The binder covers a patch of a bacterial DUF2442 domain-containing protein that is made mostly of loops, with a few helix and strand residues. Acidic side chains share this surface with hydrophobic ones, including a methionine and a phenylalanine at the amino terminus.

Target sequence: MHFVKDVKYEHAYQLAITFEDNQTKLIDLNGHLEKGIFKLLKKISYFKTVRLDKDLDTIVWDNGADISPDFLYEIGNDLADKG

The binder is a nanobody, numbered sequentially along its chain, and it starts as: QVQLVESGGALVQPGGSLRLSCAASGFTFGILKMRWYRQAPGKEREWVAAIRGDDGSTTYEDSVKGRFTISRDDARNTVYLQMNSLKPEDTAVYYCAALYRPPGYDPMGSNLRPHWGQGTQVTVSS

The two are predicted to dock like this:
Amino acid sequence: MHFVKDVKYEHAYQLAITFEDNQTKLIDLNGHLEKGIFKLLKKISYFKTVRLDKDLDTIVWDNGADISPDFLYEIGNDLADKG
Amino acid sequence: QVQLVESGGALVQPGGSLRLSCAASGFTFGILKMRWYRQAPGKEREWVAAIRGDDGSTTYEDSVKGRFTISRDDARNTVYLQMNSLKPEDTAVYYCAALYRPPGYDPMGSNLRPHWGQGTQVTVSS
Repeated sequence: MHFVKDVKYEHAYQLAITFEDNQTKLIDLNGHLEKGIFKLLKKISYFKTVRLDKDLDTIVWDNGADISPDFLYEIGNDLADKG
Repeated sequence: QVQLVESGGALVQPGGSLRLSCAASGFTFGILKMRWYRQAPGKEREWVAAIRGDDGSTTYEDSVKGRFTISRDDARNTVYLQMNSLKPEDTAVYYCAALYRPPGYDPMGSNLRPHWGQGTQVTVSS
């Protein structure tokens, strides 16, 4: 299980997520926000309100959306330097 | 029926030791993490210690490191908190919490949840 310990908004629908193993990955949620309560997250101003829930050890939004830590780890890419 | 039952809370003198127990029952699928929290009067609940369900690794809040030890007995479905070198500042209601994945889990959805016990009182006073 790859629990989340930090999240930072990057741009568009992208988040930098640090896991408890200290890996940081870039997660792009574009294309994953098409169903149910995730549709609200397509509004960028709302998407930016993402936070870490330390009781769930994953990211949440106030409308009740949360995402599995293992799913975030699976779809995430290692951060590359932008020079 | 999912239950967490804490026990072992007591009145102890400063410098004393106490072991808390949290017995888990009714969980039909794996518990992902077990935690101890505490809440002093007029304060927000704060995290104390955690143990992972998969590999048993442990983490601690800085103020209890070296004094408290979380452990588990898988055969009894019980998690323990051994508290040594107790201080008046450790006075609180101690809660056990389980993080688990209920049936029908959707990776894109609102379906992870904690389950809380009722708490056990620890009082450290001379």

Every structure and outcome here comes from computation, and none has been confirmed by experiment.

In the starting model, the nanobody's first two binding loops, CDR1 and CDR2, meet the target's Met1 and Phe3 and form salt bridges with its Glu20 and Asp57. Binder framework residue Tyr37 hydrogen-bonds to target Asp55, while CDR3 reaches target Phe3, His32, Phe38, Leu56 and the stretch from Asp66 to Phe71. Each variant is made from and compared with the baseline, the best design up to that point.

What happens when R52Y in CDR2 is paired with L99F in CDR3?

Result: The variant is predicted to bind worse. Binder Arg52 forms a salt bridge with target Glu20 and contacts Met1 and Phe3, while binder Leu99 rests against target Phe3 and Leu56. Tyrosine lacks the charge for that bridge, but the variant cannot be placed reliably, so its own contacts are unknown.

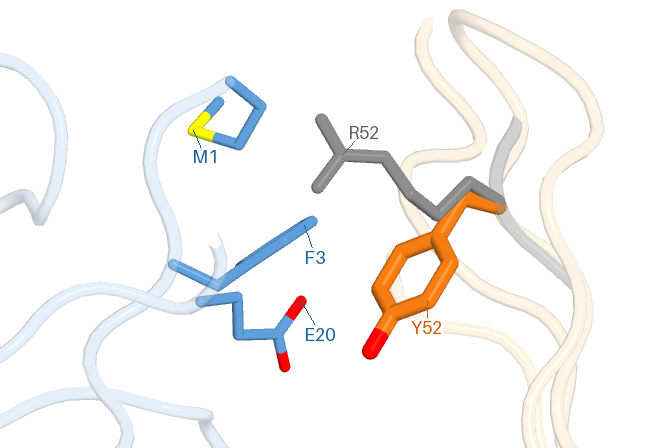
R52Y laid onto the baseline pose, with the old side chain gray, the new one orange, and target Met1, Phe3 and Glu20 blue. The close-ups each come from a single predicted structure, whose polar contacts are dashed; the text counts only contacts that most of the models share.

How about R52W, together with P107L in CDR3?

Result: This pair comes out behind in the prediction. Tryptophan also removes the charge facing target Glu20, and leucine replaces a proline that lies against target Phe71 and shares a backbone hydrogen bond with Ser68. With no dependable binding geometry, either could be responsible.

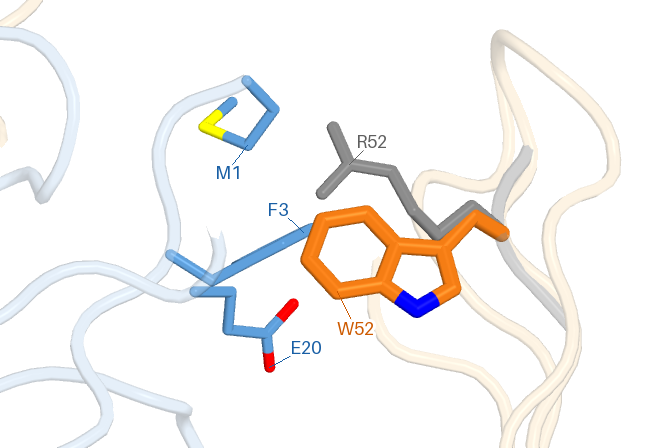
R52W laid onto the baseline pose beside target Met1, Phe3 and Glu20.

What do G109K and S110H, neighbors in CDR3, do?

Result: They are expected to reduce affinity. Binder Gly109 bonds backbone to backbone with target Asp66, which binder Ser110 only grazes. Larger side chains may crowd this close approach, though the modelled complex is too uncertain to show it.

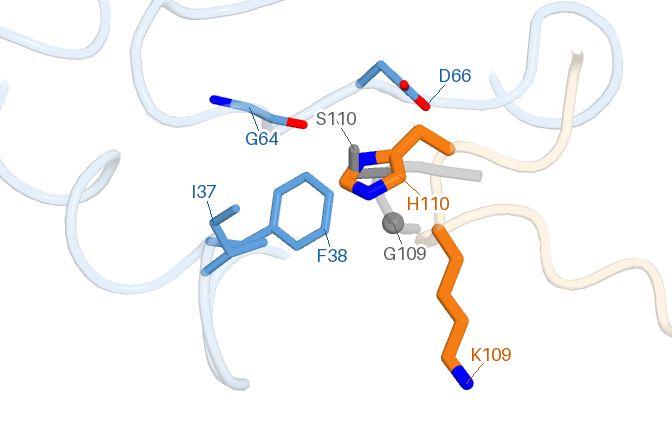
G109K and S110H with target Ile37, Phe38, Gly64 and Asp66.

Where does D54H in CDR2 lead, alongside L112T in CDR3?

Result: The nanobody is predicted to bind more weakly. Its Asp54 hydrogen-bonds to the backbone of target Met1, and its Leu112 sits against target Pro69. The shorter, more polar threonine may cover that proline poorly, but no trustworthy structure emerges.

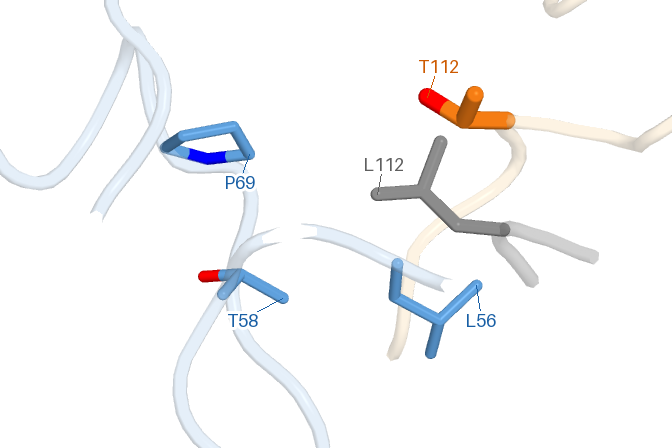
L112T near target Leu56, Thr58 and Pro69.

Suppose R35G in CDR1 comes with S110T?

Result: The prediction puts this variant behind. Binder Arg35 pairs with target Asp57 and hydrogen-bonds to the backbone of Lys54 and Asp55. Glycine has no side chain to do either, while threonine adds a branch near target Asp66. How the variant would sit is unresolved.

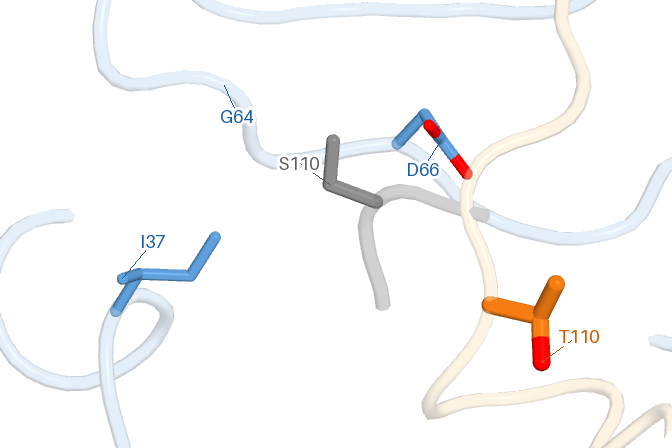
S110T laid onto the baseline pose near target Ile37, Gly64 and Asp66.

How does CDR3 respond to R101S and L112W?

Result: Binding is predicted to be worse. Binder Arg101 only brushes target Met1 and Asp70, whereas binder Leu112 lies against target Pro69. Lost charge or excess bulk could matter, but the model settles on no clear arrangement.

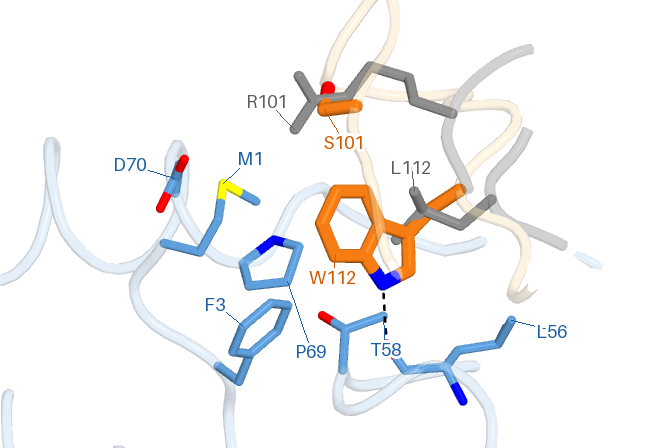
R101S and L112W among target Met1, Phe3, Leu56, Thr58, Pro69 and Asp70.

What follows from L32H in CDR1 and P114V in CDR3?

Result: The pair is expected to enhance affinity, and this variant becomes the baseline. Binder His32 covers target Met1 and Phe3 as leucine does. Binder Pro114 merely skims target Leu56, but valine settles against Asp55. That added packing may explain the gain, even as binder Arg52 leaves target Phe3, though neither substitution is tested alone.

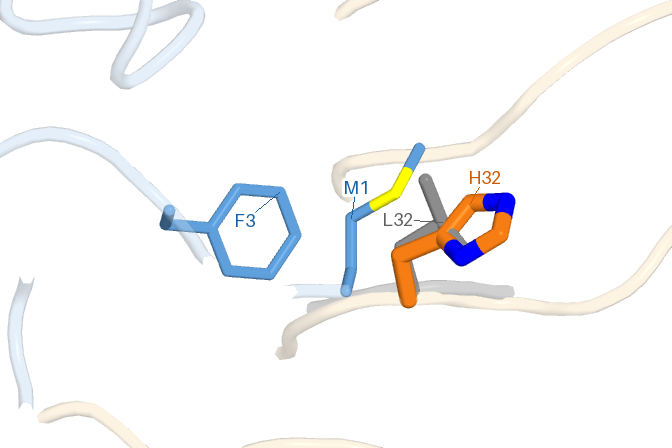
L32H beside target Met1 and Phe3.

And D54W in CDR2 with N111R in CDR3?

Result: This variant is predicted to bind far more tightly, and both substitutions carry forward. The contacts do not explain why. Binder Trp54 finds no steady partner, binder positions 52 and 54 lose their hydrogen bonds to target Met1, and Arg111 touches target Asp66 as lightly as asparagine does. Removing a negative charge and adding a positive one may suit this acidic surface.

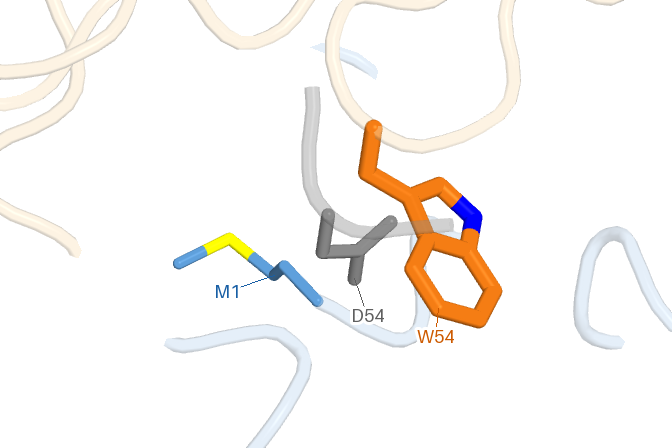
D54W beside target Met1.

What if M108I in CDR3 accompanies the reversal R111N?

Result: The variant comes out far behind in the prediction. Binder Met108 nestles among target His32, Phe38, Ile67 and Phe71. The shorter, branched isoleucine loses the histidine but keeps the rest, along with a backbone hydrogen bond to target Ser68. Binder position 111 still grazes target Asp66, now without a charge. Both reach and charge may contribute.

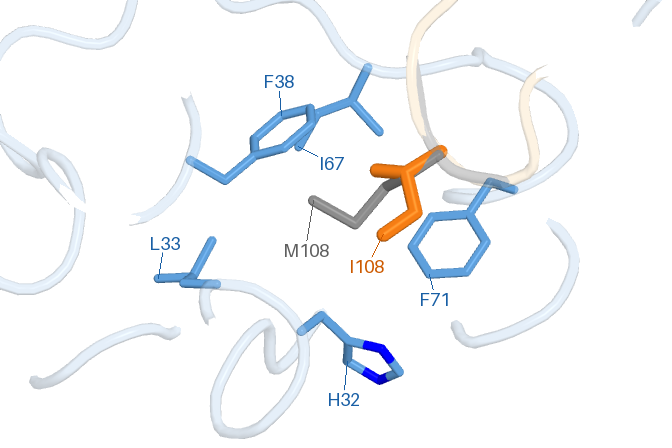
M108I among target His32, Leu33, Phe38, Ile67 and Phe71.

How do R52K and S110T fare together?

Result: They are expected to reduce affinity greatly. In this baseline, binder Arg52 pairs with target Glu20, and binder Ser110 hydrogen-bonds to target Asp66. Lysine keeps the charge and threonine the hydroxyl, which suggests that shape matters at one or both sites, although the variant has no reliable placement.

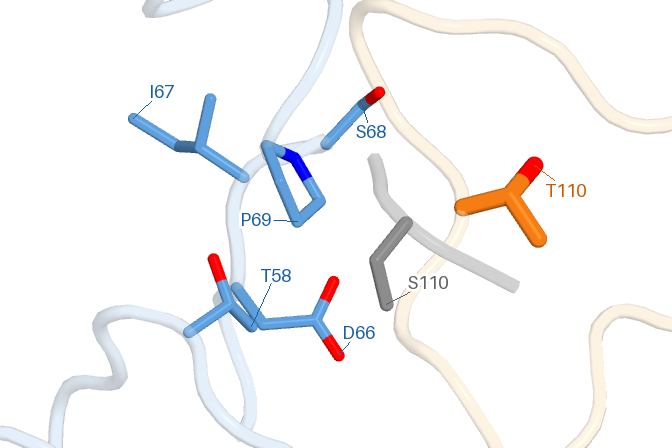
S110T laid onto the baseline pose with target Thr58, Asp66, Ile67, Ser68 and Pro69.

What is the effect of P107S and V114L in CDR3?

Result: Much weaker binding is predicted. The contacts offer no explanation, since binder position 107 still brushes target Phe71 and position 114 still lies against target Asp55. Losing proline's rigidity or valine's compact shape might alter the loop.

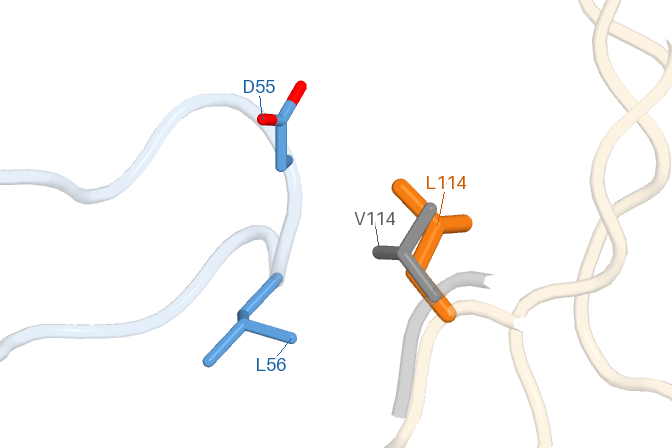
V114L beside target Asp55 and Leu56.

Within CDR1, what comes of the reversal H32L combined with R35K?

Result: The variant is predicted to bind better and becomes the baseline. Binder Lys35 keeps the salt bridge to target Asp57 and the hydrogen bond to the Asp55 backbone, and also reaches the backbone of Lys54. Binder Leu32 holds target Phe3 but releases Met1, which binder Trp54 now covers. Lysine may fit this target loop better, though its share of the gain is not isolated.

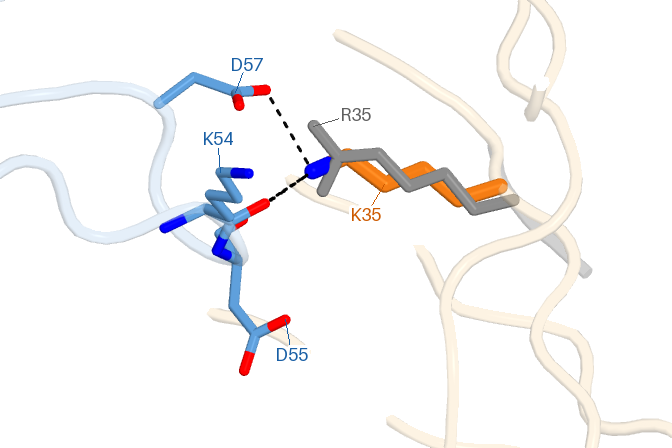
R35K with target Lys54, Asp55 and Asp57.

How does the interface take R52D with R101S?

Result: The prediction places it far behind. Binder Asp52 loses the salt bridge to target Glu20 and may repel that acid, while binder Ser101 gives up faint contact with target Met1 and Asp70. Binder Trp54 and Leu112 also slip off target Phe3, although binder Leu32 regains Met1.

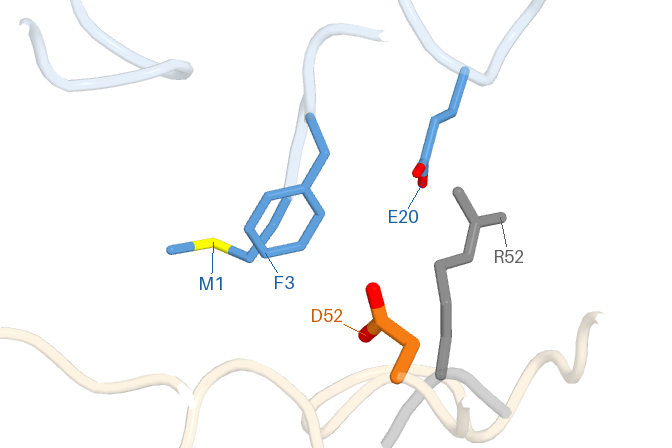
R52D near target Met1, Phe3 and Glu20.

What about R101G and R111G, both in CDR3?

Result: This nanobody is predicted to bind much worse. Its Gly101 loses the light touch on target Met1 and Asp70, its Gly111 still skims target Asp66, and its Leu112 leaves target Phe3. Since the arginines make so little direct contact, the cost may lie in weaker electrostatic attraction or a floppier loop.

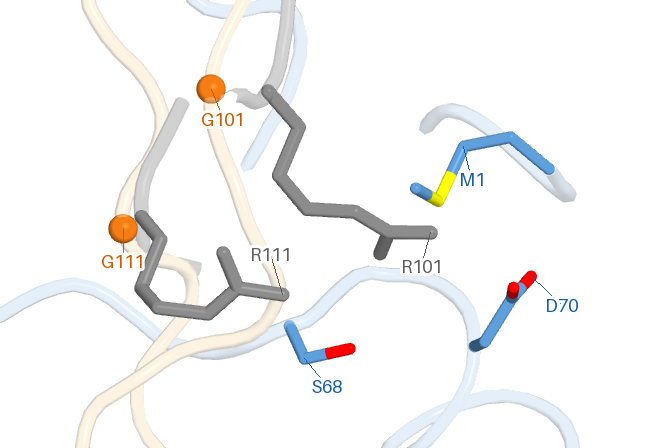
R101G and R111G with target Met1, Ser68 and Asp70.

Where do L99T and L112R in CDR3 leave the design?

Result: They are expected to reduce affinity. Binder Thr99 keeps target Leu56 but trades Phe3 for a hydrogen bond to the Asp55 backbone. Binder Arg112 retains target Phe3 and Pro69, adds Leu56, and bonds to the backbone of His2, Leu56 and Asp57. Elsewhere, binder Leu32, Lys33 and Arg52 gain packing while Trp54 leaves target Phe3. Burying polar groups among hydrophobic residues may cost more than the new bonds repay.

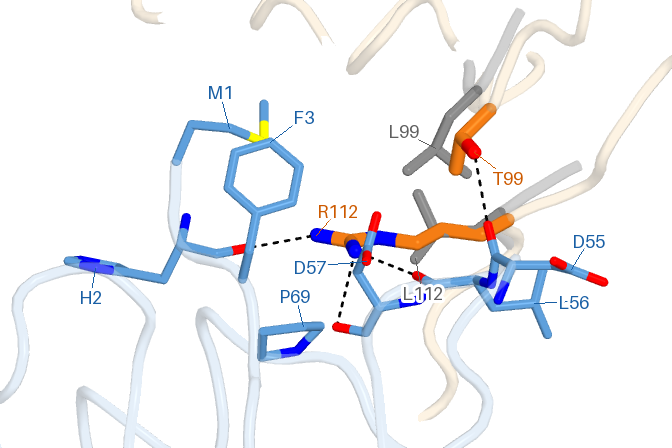
L99T and L112R among target Met1, His2, Phe3, Asp55, Leu56, Asp57 and Pro69.

What does K33Y in CDR1 do alongside R113V in CDR3?

Result: The variant is predicted to bind far more weakly. Binder Lys33 lies on target Phe3 and forms salt bridges with Glu20 and Asp57, whereas binder Arg113 hardly meets target Leu56. Tyrosine cannot supply those bridges, a plausible cause, though no credible complex is available to inspect.

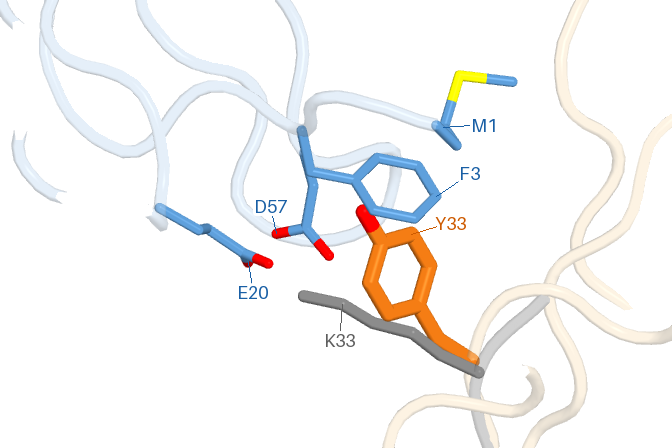
K33Y laid onto the baseline pose with target Met1, Phe3, Glu20 and Asp57.

How do G109N and L112V in CDR3 compare with the baseline?

Result: They come out far behind in the prediction. Binder Asn109, like glycine, only brushes target Asp66, Ile67 and Ser68, and it loses Phe38. Binder Val112 keeps target Phe3 but exchanges Pro69 for Leu56 and Thr58. The backbone bond to target Ser68 passes from binder Met108 to Pro107, and binder Val114 leaves target Asp55. The loop seems to shift unfavorably, despite a new salt bridge from binder Arg101 to target Asp70.

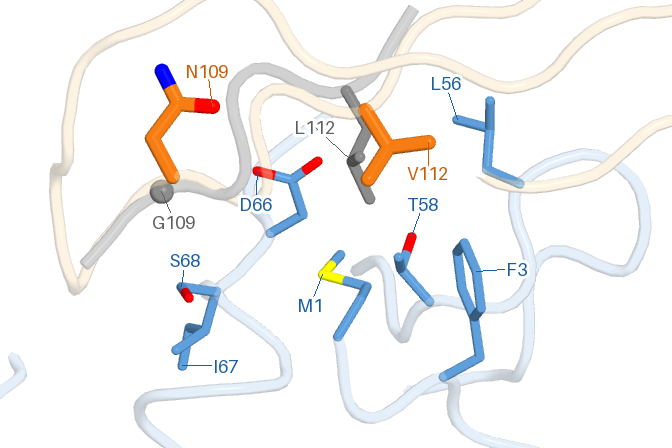
G109N and L112V with target Met1, Phe3, Leu56, Thr58, Asp66, Ile67 and Ser68.

What if K33Y is paired with R111Y instead?

Result: A large drop in affinity is expected. Tyrosines replace the binder's positive charges facing target Glu20 and Asp57 and near Asp66, and the model cannot position the variant with confidence. The repeated setback points toward binder Lys33, without separating it from its partner substitutions.

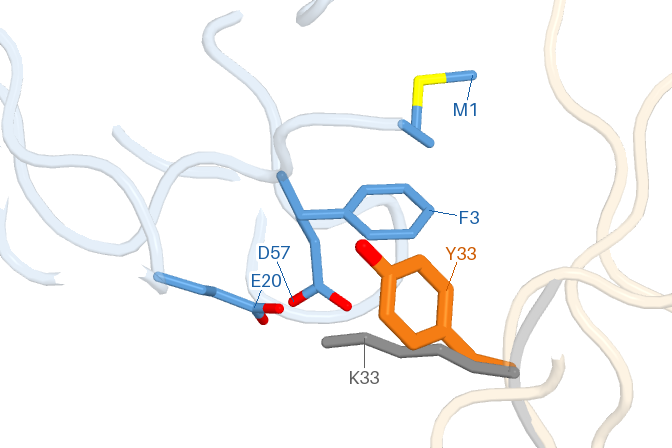
K33Y from this variant, overlaid on the baseline pose near target Met1, Phe3, Glu20 and Asp57.

The best design overall is the H32L and R35K variant. It differs from the start by R35K, D54W, N111R and P114V, and is predicted to bind far better, with a confidently modelled interface.

Its sequence is: QVQLVESGGALVQPGGSLRLSCAASGFTFGILKMKWYRQAPGKEREWVAAIRGWDGSTTYEDSVKGRFTISRDDARNTVYLQMNSLKPEDTAVYYCAALYRPPGYDPMGSRLRVHWGQGTQVTVSS

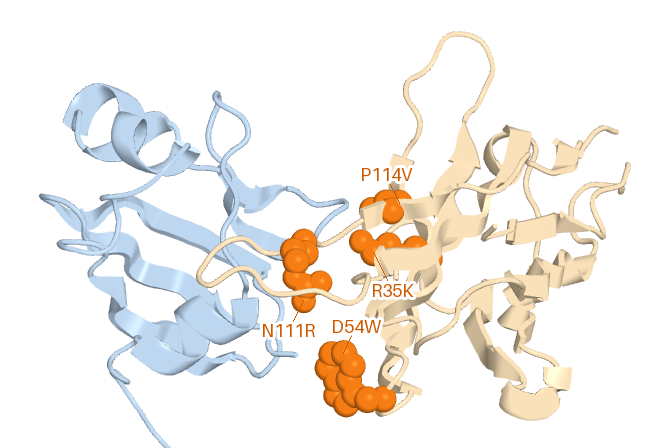
The whole final complex, with the target pale blue, the binder pale orange and side chains that differ from the start as orange spheres.

So what does this target want from a binder? Because the substitutions come in pairs, each preference is an inference. The predictions favor positive side chains against the target's acids: binder Lys33 bridging Glu20 and Asp57, Lys35 meeting Asp57 and the neighboring backbone, and Arg52 facing Glu20. They also favor arginines at binder positions 101 and 111, despite little direct contact. Hydrogen bonds come from binder Tyr37 to target Asp55 and from binder Ser110 to target Asp66.

For packing, the predictions favor binder leucines at 32, 99 and 112 and tryptophan at 54 around target Phe3, a long, flexible methionine at 108 reaching target His32, Phe38, Ile67 and Phe71, and a compact valine at 114 against target Asp55. They disfavor variants that strip the binder's positive charges, put aromatic rings in place of its salt bridges, replace Leu99 or Leu112 with polar or differently sized residues, remove Pro107, or enlarge Gly109 and Ser110.